# Design review: a minibinder against a turtle C-type lectin domain-containing protein

The target is a C-type lectin domain-containing protein from Testudines, and the sequence shown may be only one domain of it.

Target sequence: ASYRHKLRTQAANSTALCPPAGPACPDGWMGYRGKCYYFSEAEGNWNNSQSQCSALSASLAGIDSEQEMTFLLRHKDAHDHWIGLRREQGQPWKWTNGTEFNHLFQIRGGGDCAYLNDEKGVSSSRCYMGRRWICTKPEVYVMGKGTALEGSSK

The starting binder is a 65-residue minibinder.

Starting binder sequence: EPPKLDEHDIKLVLKLDDESLRRLYEWHLREYRNATPKSMTPEEREEMRAYVLLMYEEMERRRAQ

Co-folded model of the target and the binder:
């Protein structure tokens, strides 16, 4: 008589690791589609603004899609805000990471530094003008260490 | 030669609330005062001065309200 030692199908995956606490942005930043955005309440020229973002482990905002543009325009206040798009005289526009601008949008004006405004989306002006700025950095995936997810021990 | 202010910048100055305008004015005034020929050409400096004056006049206009 064969003993019924049924082949147990092991649960295929019991890797229910801690569910993510969710994407996290620092206090005072807005999260959107994998990025955190900071809208400054101070003014600076373009270089000062990039330095301020770098001090926060971020860069002046890069805009990769029309969706991102719409989000930024909707959530900025009435002030103009520098973004991470600049050109050397006689050269193509480049993002702060060195990527050449792909003409996702029109840049109005004859300046060498780009900023966001309510009327026209993106304009350009002399880089020494004072404007607010937008920083961006990737959202950091945060495990909920302050909660007893899955009953993990410390 | 007279400085030309960007039409958008003029509209912004007229639109900003009092505190925001004051902060923008003070920032540009400091830059204007601290400018040297190394940091800003004479033409650029005159543009900065015109912008500072625009903001000052608008603040005064509001104060007279």
């Amino acid at each position: 008589a064969s003993y019924r030692h049924k082949l147990r199908t092991q649960a295929a995956n019991s890797t229910a690791l801690c569910p993510p606490a969710g994407p996290a942005c620092p206090d005072g930043w807005m999260g959107y589609r994998g990025k955190c955005y900071y809208f400054s309440e101070a003014e600076g020229n373009w270089n000062n603004s990039q330095s301020q973002c770098s001090a926060l482990s971020a860069s002046l905002a890069g805009i990769d899609s029309e969706q991102e543009m719409t989000f930024l325009l909707r959530h900025k206040d009435a002030h103009d805000h520098w973004i991470g798009l600049r050109r050397e005289q006689g050269q193509p526009w480049k993002w702060t990471n060195g990527t050449e601008f792909n003409h996702l949008f029109q840049i109005r004006g004859g300046g060498d530094c780009a900023y966001l405004n309510d009327e026209k989306g993106v304009s350009s002006s002399r880089c020494y003008m004072g404007r607010r700025w937008i920083c961006t950095k990737p959202e950091v995936y945060v495990m909920g260490k302050g909660t007893a997810l899955e009953g993990s021990s410390k | 030669e007279p400085p030309k202010l960007d039409e958008h910048d003029i509209k912004l100055v007229l639109k900003l609330d009092d505190e925001s305008l004051r902060r923008l004015y003070e920032w540009h005034l400091r830059e204007y005062r601290n400018a040297t020929p190394k940091s800003m050409t004479p033409e650029e400096r005159e543009e900065m001065r015109a912008y500072v004056l625009l903001m000052y006049e608008e603040m005064e206009r509001r104060r007279a309200q």

Every structure and every effect described here comes from computation; nothing has been tested at the bench.

## 1. D9K

The starting design is the current lead. Binder Asp9 sits in helix 1, where it forms a salt bridge with target Arg131 and lies close to target Asp80, a like charge. The mutation replaces this acid with a lysine.

For the binder carrying D9K, association with the target is predicted to be disfavored relative to the current lead. The model does not settle on a placement for the mutant, so its new contacts cannot be read. A likely reason is charge: lysine cannot form the salt bridge with Arg131 and would tend to repel it, even though Asp80 is nearby. The starting design remains the lead.

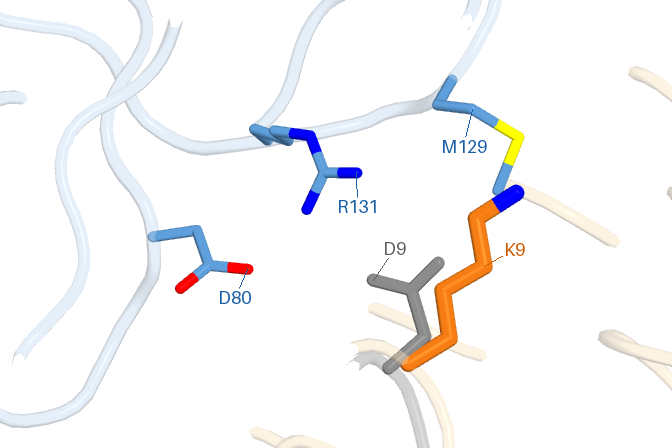
Close-up of D9K, laid onto the earlier design's pose, with the old side chain in gray, the new one in orange and target residues Asp80, Met129 and Arg131 in blue. Each close-up shows one of several predicted models, with close polar atoms joined by dashes; the text counts only contacts that most of the models share.

## 2. L24S

Leu24 is in helix 2 of the binder. In the current lead it makes only marginal contact with target Glu43 and Gly130. The mutation swaps a greasy side chain for a small polar one.

The interface of L24S with the target is likely far better than that of the current lead. Ser24 now hydrogen-bonds to target Glu43. Leucine's side chain cannot do this, so a polar partner for the glutamate probably contributes to the gain. L24S is carried forward, and the starting design plus this mutation becomes the current lead.

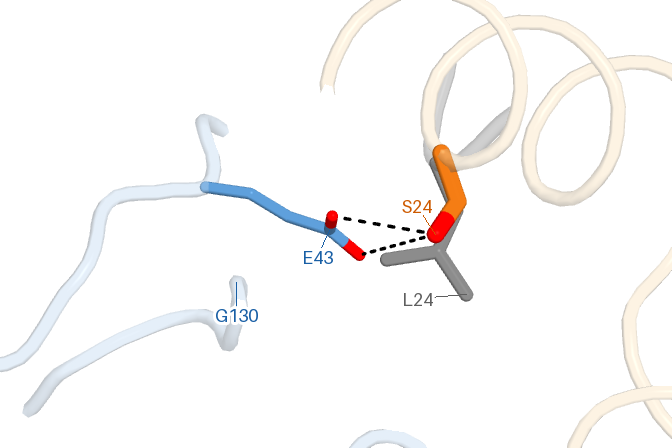
Close-up of L24S, with target residues Glu43 and Gly130.

## 3. Y51L

Tyr51, in helix 3 of the binder, packs against target Met129. The mutation keeps a hydrophobic side chain but removes the aromatic ring and its hydroxyl.

When Y51L is modeled, the complex with the target is strongly destabilized. Leu51 still packs against Met129, so the contacts alone do not explain the size of the loss. The smaller, non-aromatic side chain may simply cover the methionine less well. The lead is unchanged.

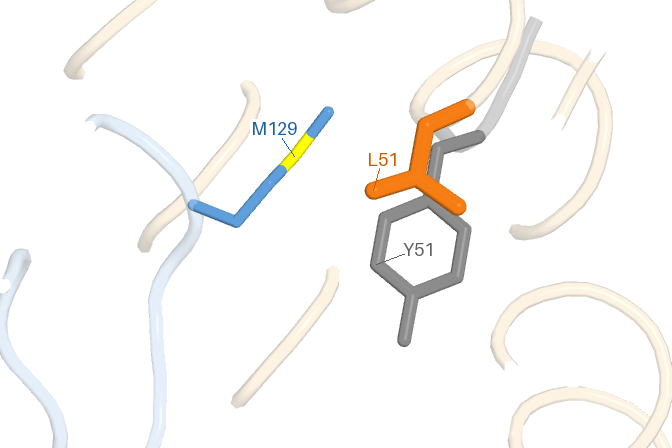
Close-up of Y51L, with target residue Met129.

## 4. S20W + E31H

Both mutations are in helix 2 of the binder. Ser20 hydrogen-bonds to target His79, while Glu31 only grazes target Asn45. The double mutant places a large aromatic side chain at 20 and an imidazole at 31.

For the binder carrying S20W + E31H, association with the target is predicted to be strongly disfavored relative to the current lead. No reliable placement emerges for either new side chain. Tryptophan is far bulkier than serine and may not fit beside His79, but the two mutations are not separated here, so neither can be blamed alone. The lead stays in place.

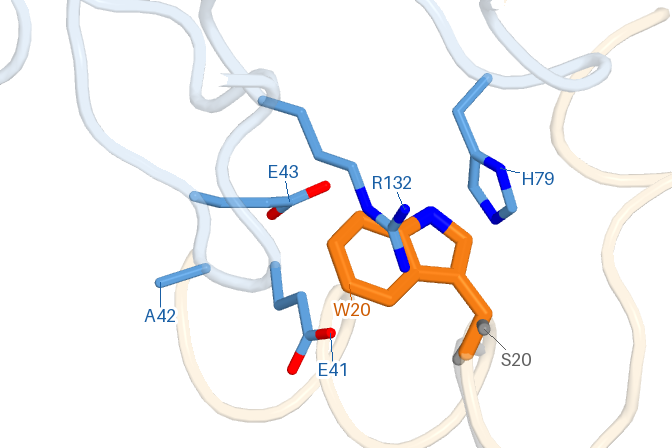
Close-up of S20W, with target residues Glu41, Ala42, Glu43, His79 and Arg132.

## 5. S20D

The same serine, still hydrogen-bonded to target His79 in the current lead, is now replaced by a small acid.

The interface of S20D with the target is likely worse than that of the current lead. Yet Asp20 keeps the hydrogen bond to His79 and adds a salt bridge with target Arg132. The contacts therefore do not explain the result, and an extra salt bridge in a model is no guarantee of a better predicted interface. Ser20 is retained.

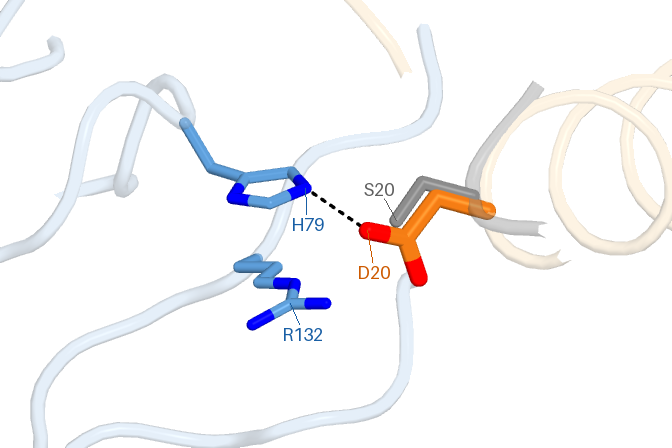
Close-up of S20D, with target residues His79 and Arg132.

## 6. R23K + H28L

These two positions are also in helix 2. In the current lead, Arg23 has no lasting contact with the target. His28 packs against target Gly130 and its side chain hydrogen-bonds to that residue's backbone. The double mutant keeps the positive charge at 23 and puts a hydrophobic side chain at 28.

When R23K + H28L is modeled, the complex with the target is strongly destabilized, and the model gives no trustworthy pose for the new side chains. Leucine cannot replace the side-chain hydrogen bond of His28, which is a plausible part of the loss, although the pair was tested only together. The lead is unchanged.

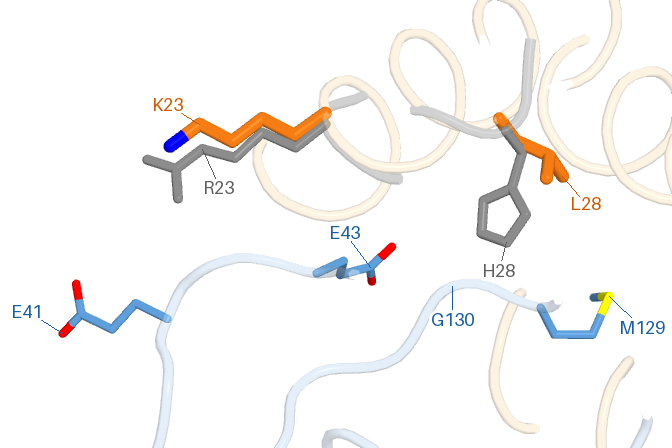
Close-up of R23K and H28L, laid onto the earlier design's pose, with target residues Glu41, Glu43, Met129 and Gly130.

## 7. H8V + E47M

His8, in helix 1 of the binder, hydrogen-bonds to target Asp80 and packs against Asp80, Tyr115 and Asn117. Glu47, in helix 3, packs against target Arg126, forms a salt bridge with it and hydrogen-bonds to target Tyr128. Both polar side chains become hydrophobic in this mutant.

For the binder carrying H8V + E47M, association with the target is predicted to be strongly disfavored relative to the current lead. The interface is not modeled with enough confidence to list new contacts. Neither valine nor methionine can supply the lost side-chain hydrogen bonds or the salt bridge, which probably matters, but the share of each mutation is unknown. The lead stands.

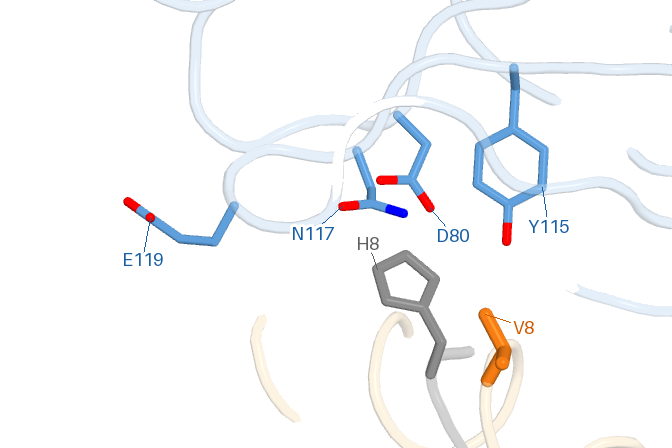
Close-up of H8V, with target residues Asp80, Tyr115, Asn117 and Glu119.

## 8. H8R + L16Q

His8 makes the same contacts with target Asp80, Tyr115 and Asn117. Leu16, in the loop after helix 1, packs against target His79. This mutant carries an arginine at 8 and a glutamine at 16.

The interface of H8R + L16Q with the target is likely worse than that of the current lead. Arg8 forms a salt bridge with target Glu119, hydrogen-bonds to Ser123 and packs against Asn117, but its contacts with Asp80 and Tyr115 are gone. Gln16 only skims Glu43 and His79. The new polar contacts may not repay those given up, though the pair cannot be untangled. Neither mutation is kept.

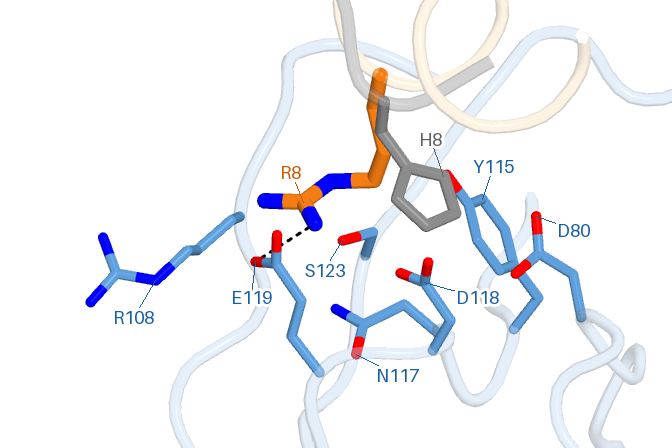
Close-up of H8R, with target residues Asp80, Arg108, Tyr115, Asn117, Asp118, Glu119 and Ser123.

## 9. D9E

Asp9 still forms its salt bridge with target Arg131 and still sits near the like charge of target Asp80. The mutation keeps the negative charge and lengthens the side chain.

When D9E is modeled, the complex with the target is destabilized. Glu9 retains the salt bridge with Arg131, and the close approach to Asp80 is no longer seen, so the contacts offer no clear explanation. The longer side chain may fit less well. Asp9 stays.

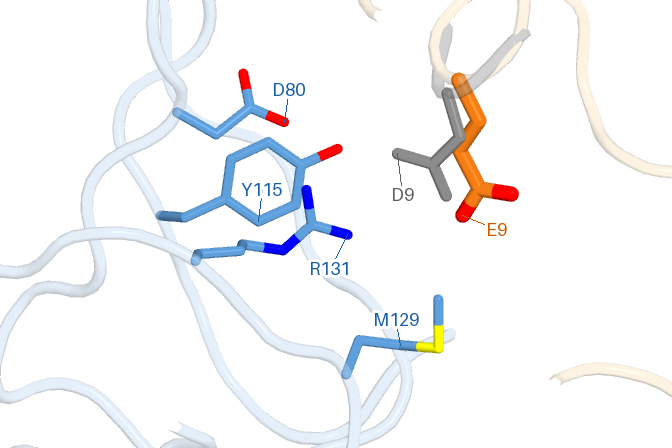
Close-up of D9E, with target residues Asp80, Tyr115, Met129 and Arg131.

## 10. H8R + M48L

Arginine appears again at position 8, where His8 contacts target Asp80, Tyr115 and Asn117. It is joined by a change at Met48 in helix 3, which packs against target Tyr128.

For the binder carrying H8R + M48L, association with the target is predicted to be strongly disfavored relative to the current lead. Arg8 again reaches target Glu119 and Ser123, but now lies close to target Arg108, a like charge. Leu48 still packs against Tyr128. Repulsion at Arg108 and the lost contacts with Asp80 may both contribute, while any effect of M48L remains unresolved. The lead is unchanged.

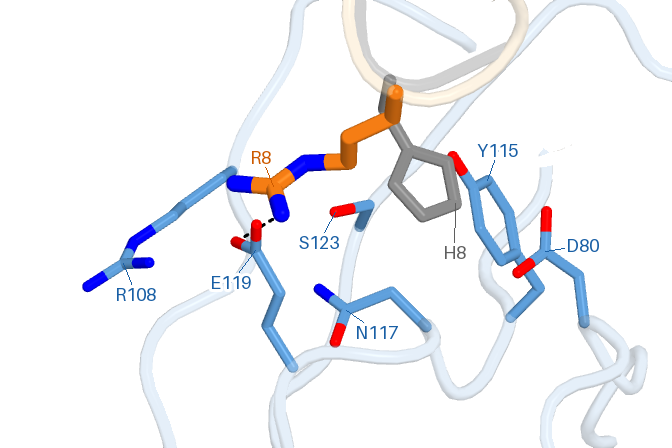
Close-up of H8R, with target residues Asp80, Arg108, Tyr115, Asn117, Glu119 and Ser123.

## 11. E44D + Y51E

Both positions are in helix 3. Glu44 packs against target Tyr128, and its backbone hydrogen-bonds to the same residue. Tyr51 packs against target Met129. The mutant has a shorter acid at 44 and a charged side chain at 51.

The interface of E44D + Y51E with the target is likely worse than that of the current lead. Asp44 keeps its Tyr128 contacts and gains a salt bridge with target Arg126, and Glu51 still touches Met129. Meanwhile, binder Glu47 loses its hydrogen bond to Tyr128. A charged side chain is a poor match for a methionine, which may outweigh the added salt bridge, but the two mutations are not separated. The lead holds.

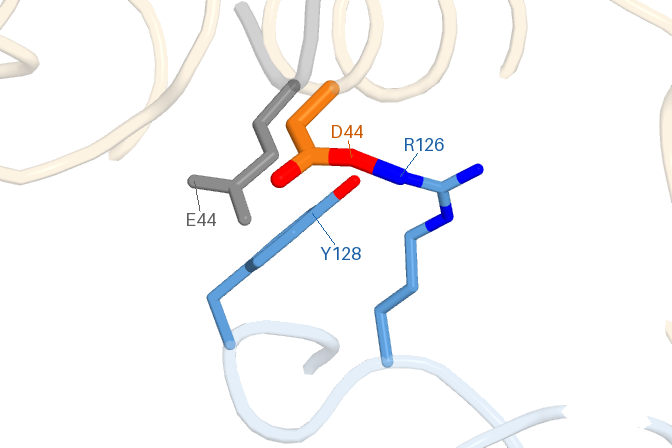
Close-up of E44D, with target residues Arg126 and Tyr128.

## 12. D6I + E31T

Asp6 lies in the loop before helix 1 and only brushes target Tyr115. Glu31, in helix 2, has a similarly weak contact with target Asn45. Both acids are replaced, by isoleucine and threonine.

When D6I + E31T is modeled, the complex with the target is destabilized. Neither new side chain holds a lasting contact. Elsewhere, binder Lys11 gains a salt bridge with target Glu119 and Leu12 packs against Asp80. These gains do not explain a worse result, and the pair alone cannot show which mutation is responsible. The lead is unchanged.

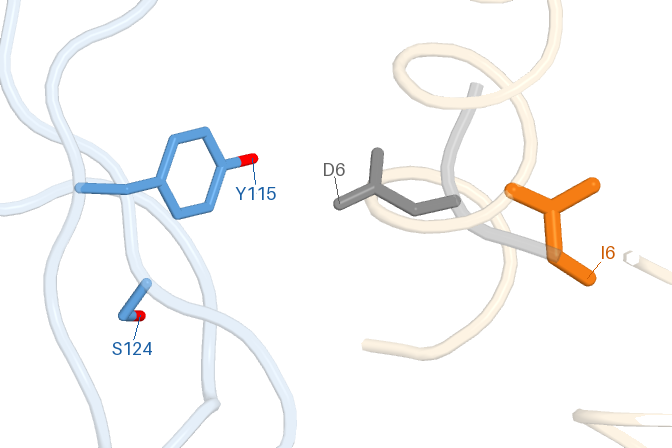
Close-up of D6I, with target residues Tyr115 and Ser124.

## 13. E44L

Glu44 packs against target Tyr128 and hydrogen-bonds to it through its backbone. Here the acid is replaced alone, by a hydrophobic side chain of similar size.

For the binder carrying E44L, association with the target is predicted to be strongly disfavored relative to the current lead. The mutant has no dependable modeled pose, so the contacts do not reveal the cause. Losing the negative charge near this polar part of the target may be involved. Glu44 is retained.

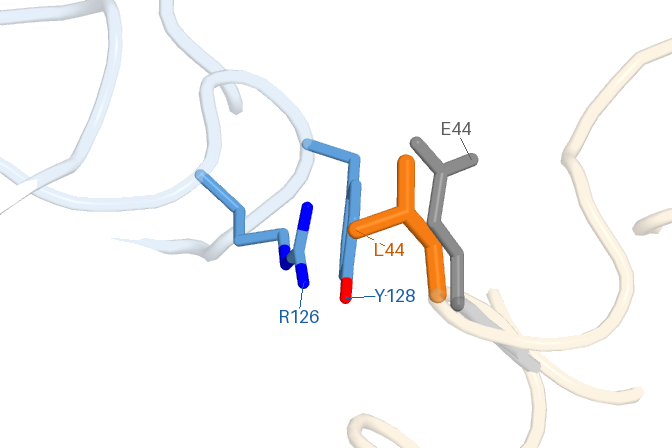
Close-up of E44L, laid onto the earlier design's pose, with target residues Arg126 and Tyr128.

## 14. W27N + Y51H

Trp27, in helix 2, packs across target Glu43, Gly44, Asn45, Met129 and Gly130. Tyr51, in helix 3, packs against Met129 as well. The mutant replaces these two aromatic side chains with asparagine and histidine.

The interface of W27N + Y51H with the target is likely far worse than that of the current lead, and neither new side chain can be placed with confidence. Asparagine is much smaller than tryptophan and cannot cover the same surface, a probable contributor, though Y51H changes at the same time. The lead stays.

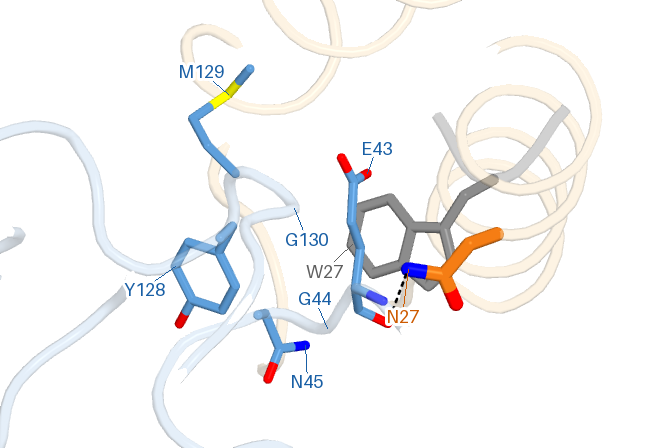
Close-up of W27N, with target residues Glu43, Gly44, Asn45, Tyr128, Met129 and Gly130.

## 15. D6I

Asp6 is now changed on its own. In the current lead it barely reaches target Tyr115.

When D6I is modeled, the complex with the target is strongly destabilized. Ile6 has the same slight contact with Tyr115 as the aspartate, so the contacts do not account for the loss. The result does show that D6I is unfavorable in the model without E31T. Asp6 remains.

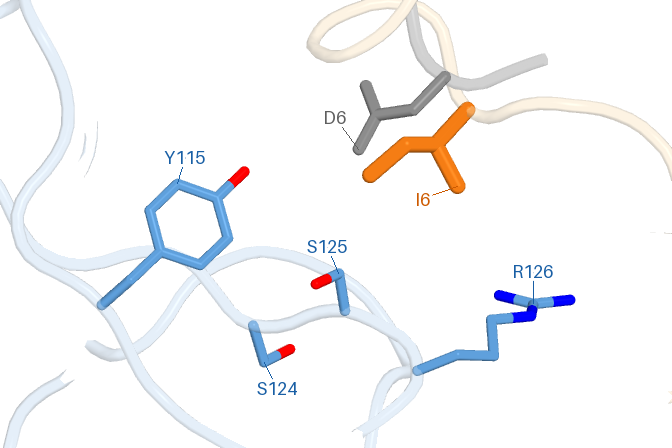
Close-up of D6I, with target residues Tyr115, Ser124, Ser125 and Arg126.

## 16. L12K + E47I

Leu12, in helix 1, makes only slight contact with target Ala78 and Asp80. Glu47, in helix 3, packs against target Arg126, forms a salt bridge with it and hydrogen-bonds to target Tyr128. The mutant gains a positive charge at 12 and gives up a negative one at 47.

For the binder carrying L12K + E47I, association with the target is predicted to be strongly favored over the current lead. Lys12 forms a salt bridge with Asp80, despite lying near the like charge of Arg131, and Ile47 packs against Arg126 and Tyr128. Elsewhere, the backbone of binder Lys4 hydrogen-bonds to Arg126, and Asp6 forms a salt bridge with it. His8 no longer packs against Asn117, nor Leu16 against His79. The opposite charges of Lys12 and Asp80 plausibly help, but the gain belongs to the pair. Both mutations are carried forward.

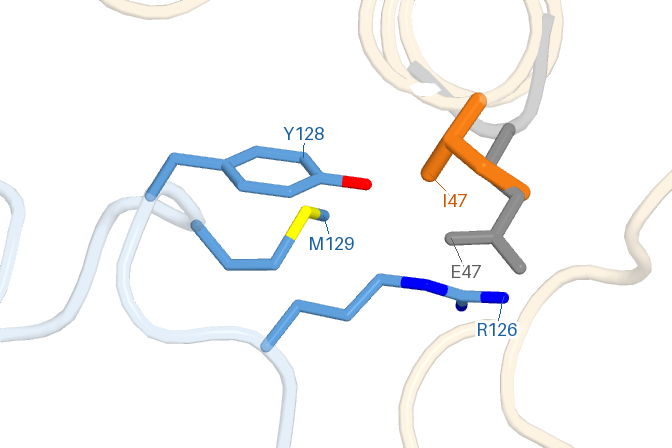
Close-up of E47I, with target residues Arg126, Tyr128 and Met129.

## The final design

The best design overall is the starting binder with L12K + L24S + E47I. It is predicted to be far better than the starting design.

Final binder sequence: EPPKLDEHDIKKVLKLDDESLRRSYEWHLREYRNATPKSMTPEEREIMRAYVLLMYEEMERRRAQ

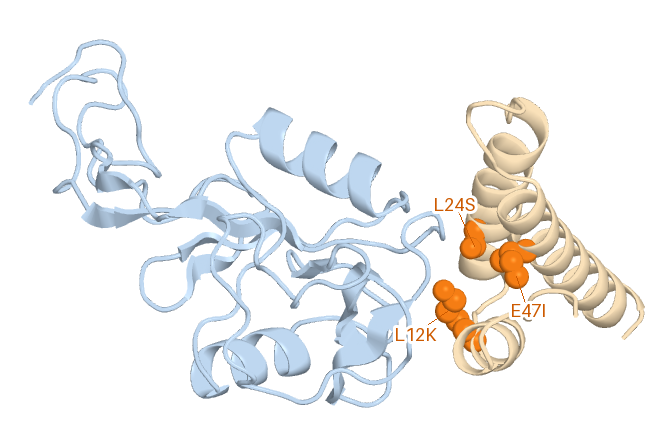
The whole final complex, with the target in pale blue, the binder in pale orange and the side chains that differ from the start shown as orange spheres.

## What this target wants from a binder

The predictions favor a binder that matches charges along helix 1. Asp9 faces target Arg131, and both lysine and the longer glutamate are predicted to be worse there. Lys12 and Lys15 pair with target Asp80 and Asp118. His8 contacts Asp80 and Tyr115; valine and arginine appear only in losing pairs, so the case for histidine is suggestive.

In helix 2, the predictions favor small polar side chains at 20 and 24, facing target His79 and Glu43. At position 20, even an aspartate with an additional salt bridge does worse. Trp27 offers broad aromatic cover over target Glu43 to Asn45, Met129 and Gly130, while His28 bonds to the Gly130 backbone. Their replacements were tried only in pairs, so keeping them is a cautious choice.

In helix 3, an aromatic Tyr51 over target Met129 is favored, since leucine alone is predicted to be much worse. Glu44 is best left alone, as leucine fails there in the model. Position 47 can be hydrophobic: isoleucine packs on Arg126 and Tyr128 in the best design, though methionine sits in a losing pair. Asp6 is also worth keeping, and in the final model it pairs with Arg126.

The main things to avoid are reversing the charge opposite Arg131, trimming the aromatic side chain over Met129, and assuming that one more modeled salt bridge will improve the interface.